# Fitting a minibinder to the helix, loops and strands of a DUF1573 protein

An exposed leucine near the end of a helix marked this site on a DUF1573 domain-containing protein from Bacteroidota. Acidic residues lay on one side of it, and proline-bearing loops and short strands on the other. A 93-residue helical minibinder was designed against this surface.

Target sequence: MKKILFIALSLTVLFACDNKQKEGHKDENELAEELRPTADKFPVMKFDRSVVDFGKITEGDTVFHTFKFTNTGNIPLVLSAVNASCGCTTPEWTNEPVEPGKSGYIKVKFNSKYKEGKLQKTVTAYANTLPPDNTVSFKVEVLKKPVQ

Starting binder: SAEEIYKEFLKLLKKLKTEEQYQIVAYQIFMIMKGVKTPVGKEVKKLLRKFAKAKTIEEKREILIEIAKVLKEKAPDNLLKFKDMLAKYVKSQ

Predicted starting complex, target first:
């Protein structure tokens, strides 16, 4: 007879804890799972360094940088497009699929002709990642001429 | 305008060809609307539940069109976000 009393007390405590959960959170979590893409994983574009500072340059200079990324996902990563925020920046990039654990690149060429002042520019890589847009940036200060 | 954004959304939607593409777009729409408790947010999530149960690409496409119609009338700023997301996704394909 005393064993039944202990079981009833334990069950009451467990039910009290469960009653504090919100129904709204469960509904959204259930919908998230129903909508989840059937692909197991997406590739991940991980940059070693996503921002570079070219410092001060003279107008007319051309500067280059190569942004290296590693596919840290489980399926091949494919770049479909790379767009620069202005025509002054010309990107080149890995065209082949980047296998899991392997690296690819986005090389940027910045032409400072007809530019001046402190600039920040972005380059966006579109890939089969989620989200599909992956951004790197550079800073540069373009000086016309040394003047004293 | 909301009407121009809606027409652009429809043009982009026509570029999707596979069931997986529609699924990814619906998932991204859900992620944008996650935690939104407004009446329009609830309406979009209700349509996304219909999307989850749809069996054909045609049904899935029609549900996404209905979501865009609702947003054109009731929340055009959200329609712009969905159009911009869809444009990025199409560019990645």
């Amino acid at each position: 007879m005393k064993k039944i009393l202990f079981i009833a007390l334990s069950l009451t405590v467990l039910f009290a804890c469960d009653n504090k959960q919100k129904e709204g959170h469960k509904d959204e979590n259930e919908l998230a799972e129903e909508l989840r893409p059937t692909a197991d994983k997406f590739p991940v574009m991980k940059f070693d360094r996503s921002v570079v500072d070219f410092g001060k340059i003279t107008e007319g200079d051309t500067v280059f940088h190569t942004f290296k990324f590693t596919n840290t996902g489980n399926i091949p990563l494919v770049l479909s497009a790379v767009n620069a925020s202005c025509g002054c920046t010309t990107p080149e990039w890995t065209n082949e699929p980047v296998e899991p654990g392997k690296s690819g690149y986005i090389k940027v060429k910045f032409n400072s002709k007809y530019k001046e002042g402190k600039l920040q520019k972005t380059v966006t890589a579109y890939a089969n990642t989620l989200p599909p847009d992956n951004t790197v940036s550079f800073k540069v200060e373009v000086l016309k001429k040394p003047v004293q | 305008s909301a009407e121009e954004i809606y027409k652009e959304f429809l043009k982009l939607l026509k570029k999707l060809k596979t069931e997986e593409q529609y699924q990814i777009v619906a998932y991204q729409i859900f992620m944008i609307m996650k935690g939104v408790k407004t009446p329009v947010g609830k309406e979009v999530k209700k349509l996304l539940r219909k999307f989850a149960k749809a069996k054909t690409i045609e049904e899935k496409r029609e549900i996404l069109i209905e979501i865009a119609k609702v947003l054109k009338e009731k929340a055009p700023d959200n329609l712009l976000k969905f159009k911009d997301m869809l444009a990025k996704y199409v560019k990645s394909q």

Every structure and binding outcome here came from computation, with no experimental measurement.

The binder's second and third helices initially surrounded that leucine, target Leu35, while its fifth helix lay against target Ser80, Tyr126 and Pro132. Each variant was made from the best design so far, called the parent sequence, which was replaced only by an improvement. All substitutions were in the binder.

## The rim around target Leu35

Given Glu20Lys/Ala52Val, predicted binding to the target dropped. Binder Glu20 had only grazed target Pro37 and Thr38, and binder Ala52 had grazed target Glu34 and Leu35. The variant could not be placed reliably, so the charge reversal and the added bulk could not be judged separately.

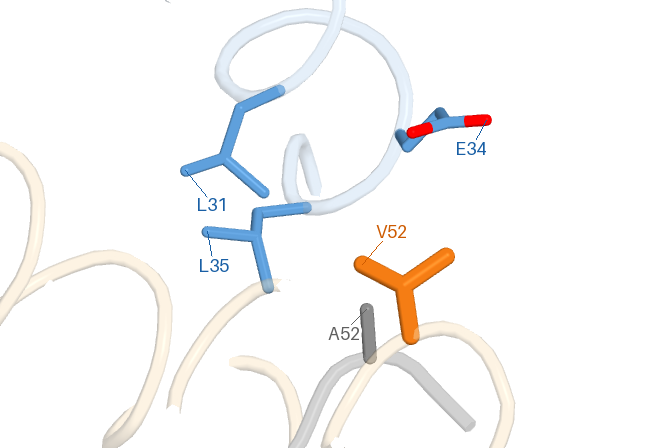
Ala52Val beside target Leu31, Glu34 and Leu35, with the old side chain in gray, the new one in orange and the target's residues in blue. These views use one predicted model apiece and draw its polar contacts as dashes; the description keeps to bonds found in a majority of the models.

## The fifth helix and the target strands

With Lys81Tyr/Asp84Leu/Lys88Ala swapped in, the design was predicted to be a stronger binder, and it became the parent sequence. Positions 81 and 84 had made no lasting contact. In a shifted pose, Tyr81 packed on target Tyr126 and Pro132, and the backbone of Leu84 hydrogen-bonded to target Ser80. Ala88 rested on target Asn128, giving up the lysine's salt bridge to target Asp133. Less charged side chains plausibly suited this ring-rich surface, although no single substitution could take the credit.

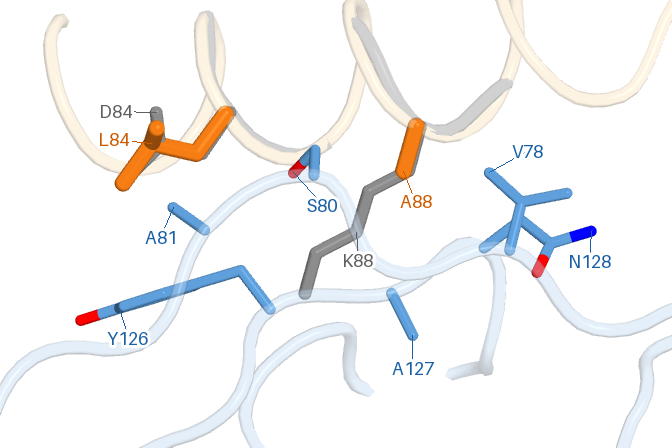
Lys88Ala and Asp84Leu near target Ser80, Tyr126 and Asn128, with the old binder laid onto the new pose.

Lys91Gln seemed to leave predicted affinity intact, and was not retained. The lysine's hydrogen bond to the backbone of target Asn95 gave way to packing on target Val78, apparently an even exchange.

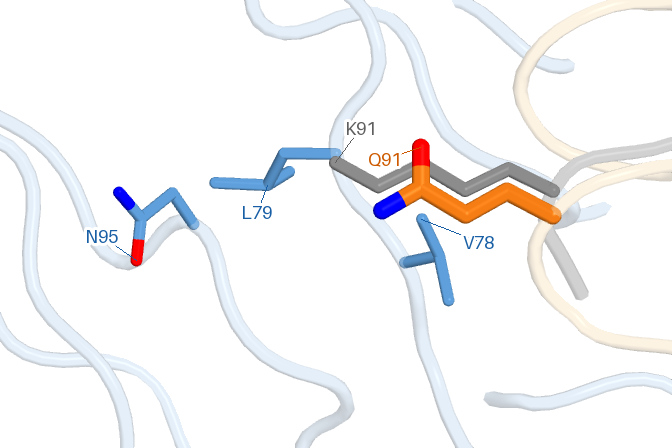
Lys91Gln beside target Val78, Leu79 and Asn95.

The Lys91Arg variant was predicted to bind the target better, and was carried forward. Arginine packed on target Val78 and hydrogen-bonded to the backbones of both Leu79 and Asn95. Its broad guanidinium group can donate hydrogen bonds in several directions, which probably let it bridge separate stretches of target chain.

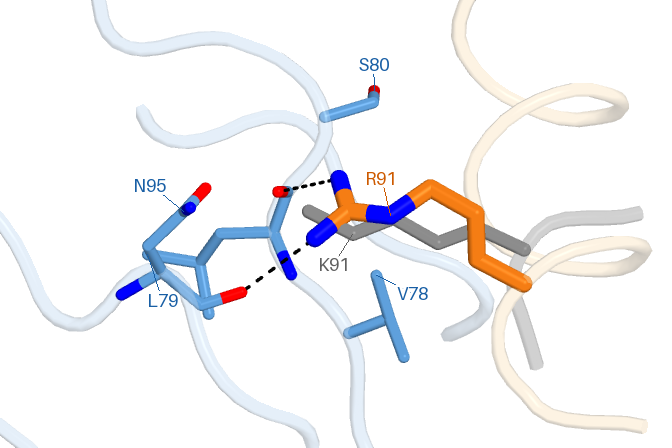
Lys91Arg beside target Val78, Leu79 and Asn95.

## The second helix and its neighbours

The model suggested that Ile24Thr hindered recognition of the target. Isoleucine had packed on target Pro37 and Phe42, whereas the smaller, more polar threonine only brushed Pro37 and Lys41. The pose shifted, and binder Gly35 lost its backbone hydrogen bond to target Glu28. In this background, the isoleucine may have helped to seat the helix.

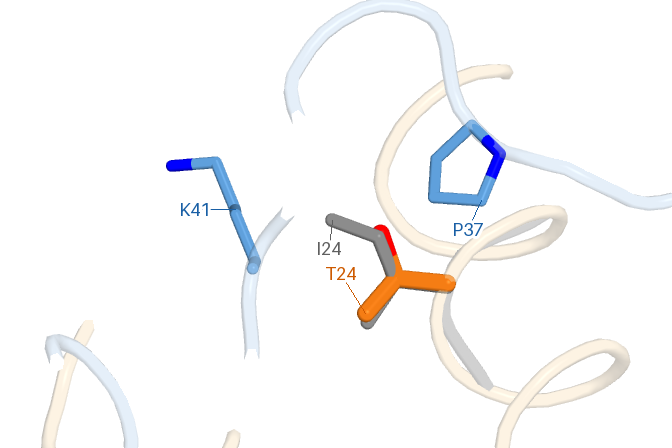
Ile24Thr near target Pro37 and Lys41, with the old binder laid onto the new pose.

For Ile5Thr/Phe30Met/Ile63Val, binding was expected to stay level with the parent sequence, which was kept. Positions 5 and 63 made no persistent target contact. Met30 covered target Glu28, Leu31, Ala32 and Leu35 just as phenylalanine had, suggesting that this patch accepted a hydrophobic side chain with or without a ring.

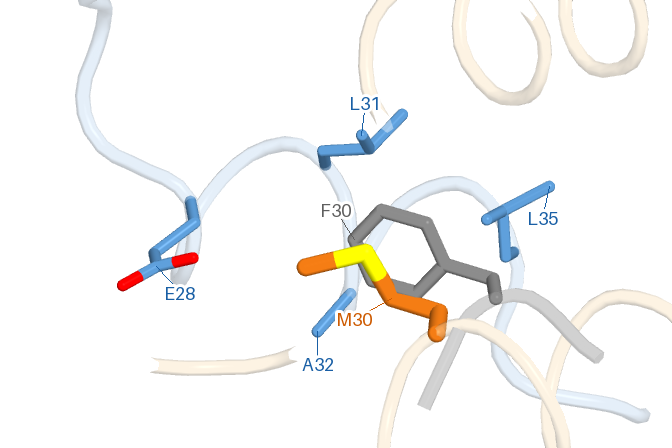
Phe30Met against target Glu28, Leu31, Ala32 and Leu35.

Modelled binding, given Gln23Tyr, fell. Glutamine had hydrogen-bonded to the backbone of target Glu34 and Leu35 while packing on Leu35 and Pro37. Tyrosine retained only the Leu35 packing. Carbonyls at the end of a helix lack their usual hydrogen-bond partners, and the glutamine amide probably supplied one.

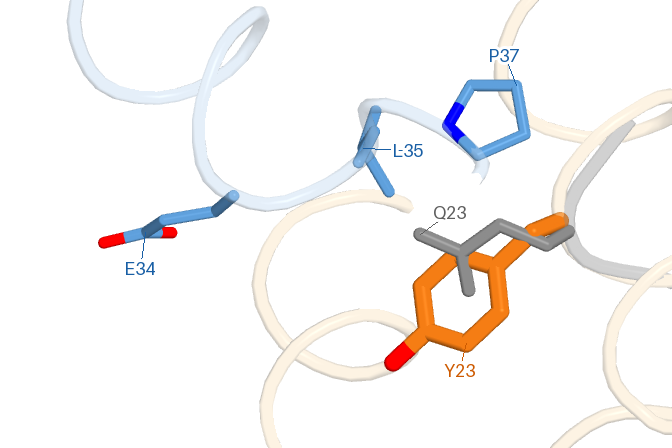
Gln23Tyr near target Glu34, Leu35 and Pro37, with the old binder laid onto the new pose.

Swapping in Gln23Val/Ile24Phe/Arg49Lys/Tyr81Phe gave a weaker predicted binder. Val23 could not form the glutamine's hydrogen bonds, Phe24 kept target Phe42 but lost Pro37, and Lys49 lacked the arginine's salt bridge to target Asp27. Tyr81 had hydrogen-bonded to target Asp133; in the altered pose, Phe81 lay instead against target Ile7, Leu11, Val78 and Ser80. Any of these changes could have contributed.

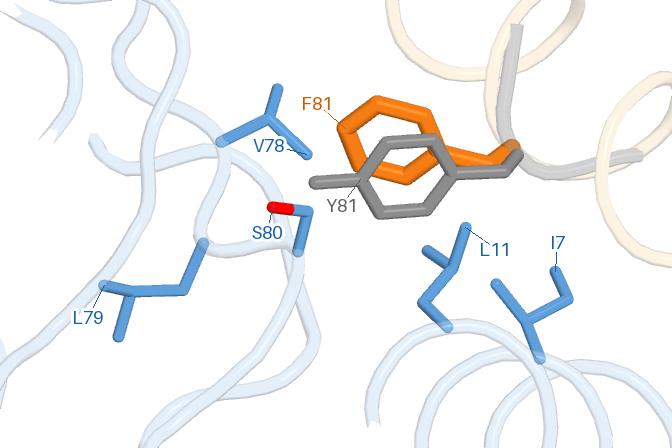
Tyr81Phe near target Ile7, Leu11, Val78 and Ser80, with the old binder laid onto the new pose.

Gln23Asn/Gln28Met/Arg91Lys appeared to diminish predicted affinity. Asparagine, an amide shorter by a methylene, scarcely reached target Leu35 and lost the backbone hydrogen bonds. Met28 packed on target Phe42 and Leu130 as glutamine had, while Lys91 lost the bond to target Leu79. Positions 23 and 91 were thus the likelier causes.

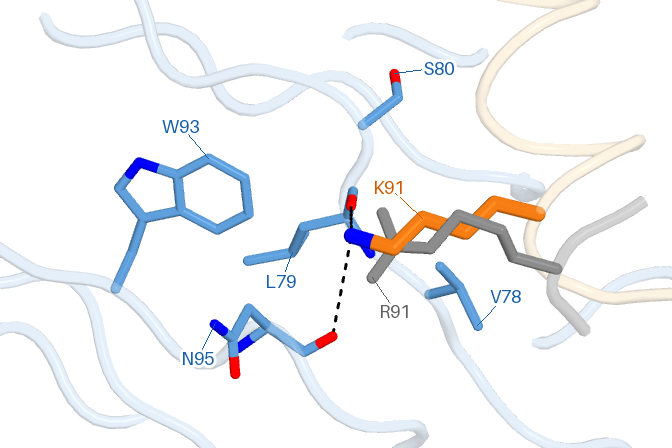
Arg91Lys beside target Val78, Leu79 and Asn95.

The Met31Ala variant bound about the same in the prediction, and was set aside. Methionine had packed on target Leu130; alanine met target Pro132 as the binder moved. Binder Tyr27 lost its hydrogen bond to target Arg36, but binder Lys34 gained a salt bridge to target Asp133, so the gains may have offset the losses.

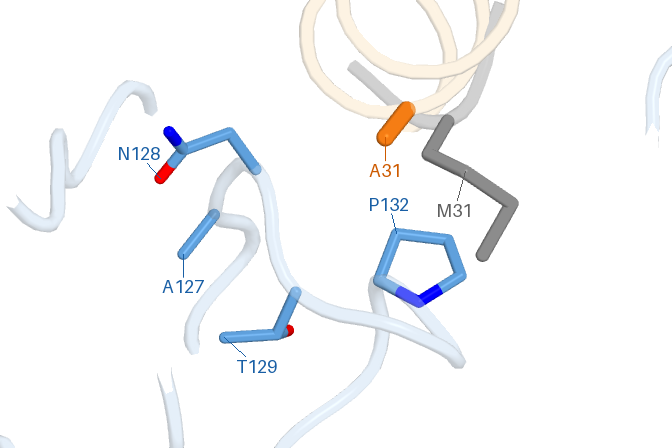
Met31Ala near target Asn128 and Pro132, with the old binder laid onto the new pose.

According to the model, Gln23Leu/Lys34Thr impaired recognition of the target. Leu23 packed on target Leu35, Arg36 and Pro37 but offered no side-chain hydrogen bond, and the pose shifted. Binder position 34 hardly touched target Glu28 before or after. This again suggested that packing could not replace the glutamine's polar contacts, though the threonine's effect was not isolated.

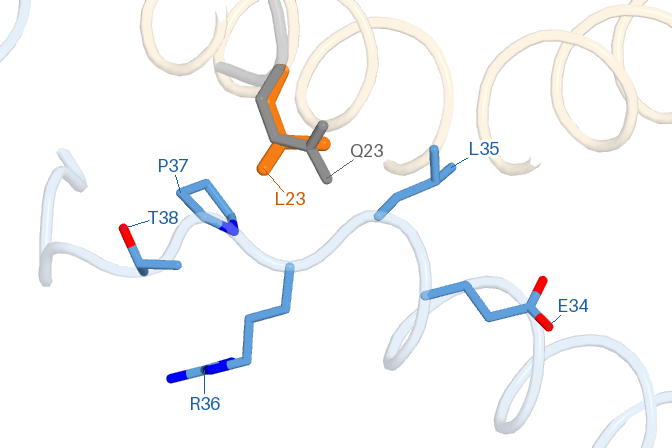
Gln23Leu near target Leu35, Arg36 and Pro37, with the old binder laid onto the new pose.

With Tyr27Arg, binding was expected to decrease sharply relative to the parent sequence. Tyrosine had packed among target Leu35, Arg36, Pro37, Phe42 and Leu130, and hydrogen-bonded to Arg36. No credible complex emerged for the variant. A flexible, positive side chain was presumably a poor fit for a largely nonpolar pocket bordered by another arginine.

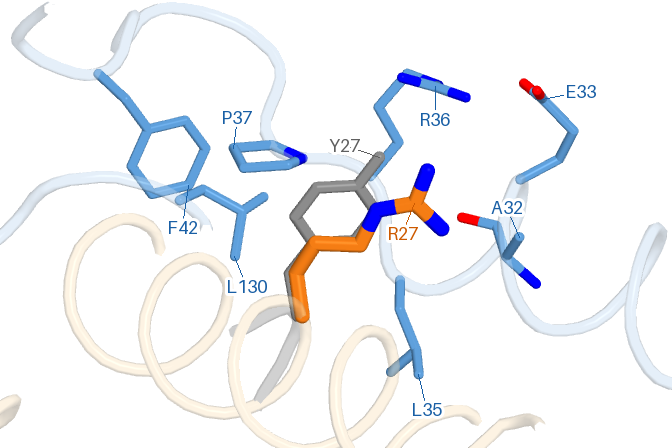
Tyr27Arg among target Leu35, Arg36, Pro37, Phe42 and Leu130, with the variant laid onto the earlier design's pose.

## Across both sides of the interface

Given Glu20Arg/Gly35Leu/Phe51Met/Arg91Tyr, predicted binding dropped steeply. In the parent sequence, Glu20 had hydrogen-bonded to the backbone of target Thr38 and Ala39, and the Gly35 backbone to target Glu28. Phe51 had packed on target Leu35, and Arg91 had bridged target Leu79 and Asn95. With all these sites altered and no dependable pose, the cause remained unresolved.

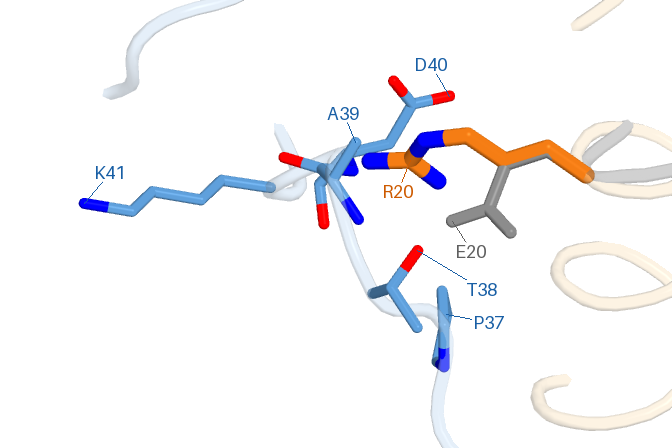
Glu20Arg near target Pro37, Thr38 and Ala39, with the variant laid onto the earlier design's pose.

Introducing Gln28Ile/Gly41Ala/Lys83Arg yielded a stronger predicted binder, which became the parent sequence. Ile28 packed on the same target Phe42 and Leu130 as glutamine, but with a wholly nonpolar side chain, and binder Lys45 gained packing on target Glu28. Ala41 and Arg83 made no sustained target contact, although alanine generally steadies a helix better than glycine. The benefit belonged to the set as a whole.

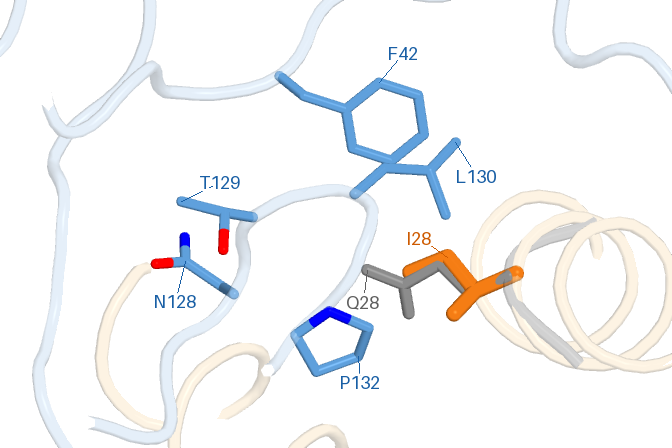
Gln28Ile beside target Phe42, Leu130 and Pro132.

Tyr81Lys seemed to lower computed affinity. Lysine still packed on target Tyr126 and Asp133, and formed a salt bridge with the latter, but it lost target Pro132. An aromatic ring against proline was apparently worth more here than an exposed charge pair.

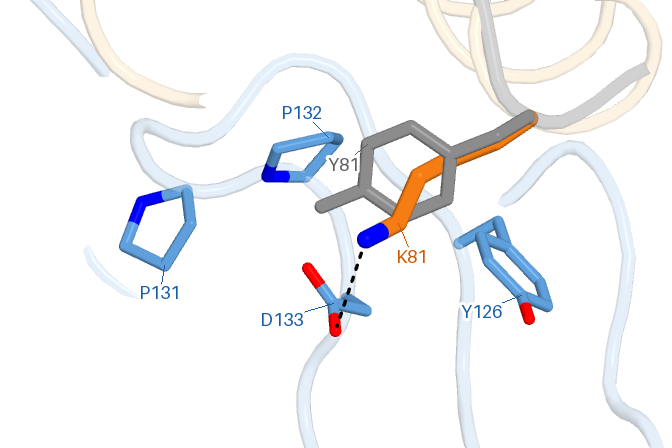
Tyr81Lys beside target Tyr126, Pro132 and Asp133.

The Arg91Lys variant, now tested alone, was predicted to bind the target less well. Lysine preserved the packing on target Val78 and the hydrogen bond to the Asn95 backbone, but not the bond to Leu79. Since the charge was unchanged, arginine's advantage probably lay in its reach and hydrogen-bonding geometry.

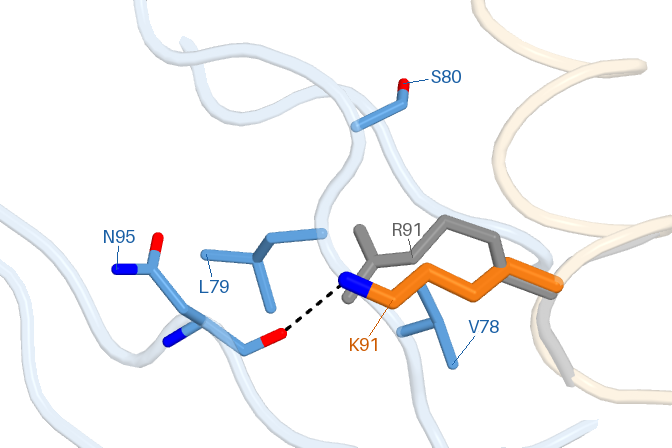
Arg91Lys near target Val78, Leu79, Ser80 and Asn95.

## The second helix and the target loops

The model suggested that Ile24Thr/Lys42Arg enhanced recognition of the target, and both substitutions were carried forward. Ile24 had by then packed only on target Pro37, whereas Thr24 reached Phe42 as well. Binder Arg42 made no regular target contact. Ile24Thr alone had been unfavorable earlier, so either the changed background, including nearby Ile28, or the accompanying arginine may have made the difference.

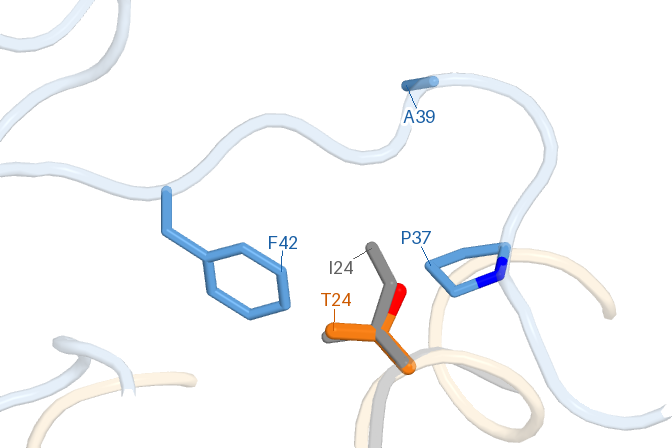
Ile24Thr beside target Pro37, Ala39 and Phe42.

With Ile5Thr/Glu19Pro/Phe30Met/Ile32Lys, binding was expected to increase relative to the parent sequence, and the variant was adopted. Met30 preserved the phenylalanine's contacts, Thr5 and Pro19 had no stable target partners, and Lys32 gave up the isoleucine's packing on target Pro131 and Pro132. Elsewhere, binder Lys34 and Leu48 gained packing on target Glu28 and Leu35, respectively, while Thr24 lost target Pro37. These contacts did not clearly explain the improvement.

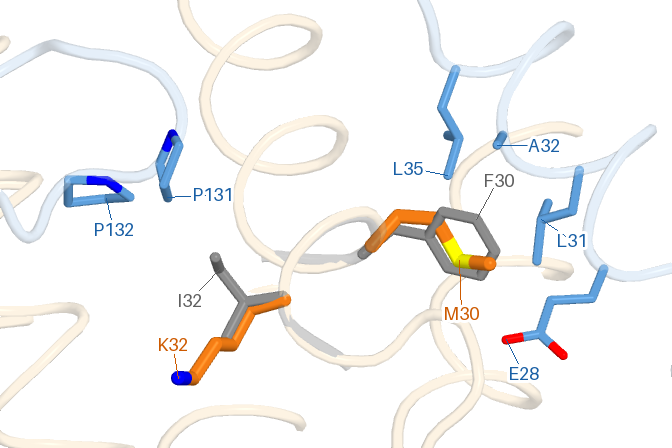
Phe30Met and Ile32Lys with target Glu28, Leu31, Leu35, Pro131 and Pro132.

## The assembled interface

This last variant was the best overall. Its interface was modelled with confidence, and it was predicted to bind far better than the starting design.

Final binder: SAEETYKEFLKLLKKLKTPEQYQTVAYIIMMKMKGVKTPVAREVKKLLRKFAKAKTIEEKREILIEIAKVLKEKAPDNLLYFRLMLAAYVRSQ

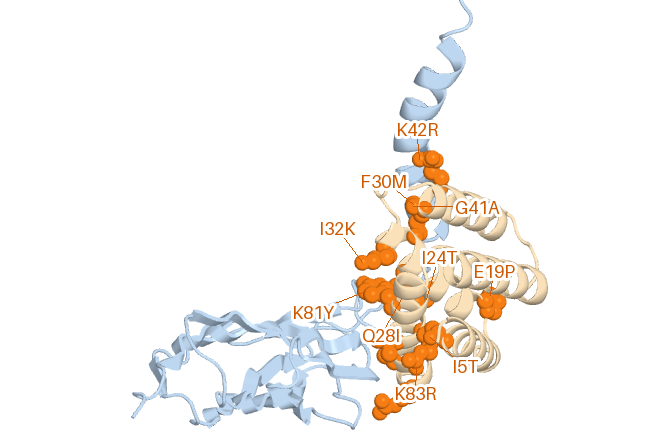
The whole final complex, with the target in pale blue, the binder in pale orange and the side chains that differ from the start as orange spheres.

The predictions favored an interface centred on binder Tyr27, whose ring filled the pocket between target Leu35, Pro37, Phe42 and Leu130. Beside it, they favored Gln23, an amide long enough to reach the backbone of target Glu34 and Leu35. On the fifth helix, they favored Tyr81 against target Tyr126, Pro132 and Asp133, and Arg91 between the backbones of target Leu79 and Asn95.

Nonpolar side chains supported these anchors: phenylalanine or methionine at binder position 30 and, as parts of favorable combinations, Ile28, Leu84 and Ala88. Binder position 31 tolerated alanine, and the preference at 24 depended on context. At the edges, binder Glu20 bonded to the target's Thr38 and Ala39 backbone, while binder Lys45 and Arg49 paired with target Glu28 and Asp27, although none was tested alone.

Above all, the predictions argued against arginine at binder position 27. They also disfavored lysine at 81, lysine or glutamine in place of Arg91, and every variant that replaced Gln23. Both variants that put a positive charge at position 20 lacked a reliable pose, which warranted caution even though other substitutions accompanied them.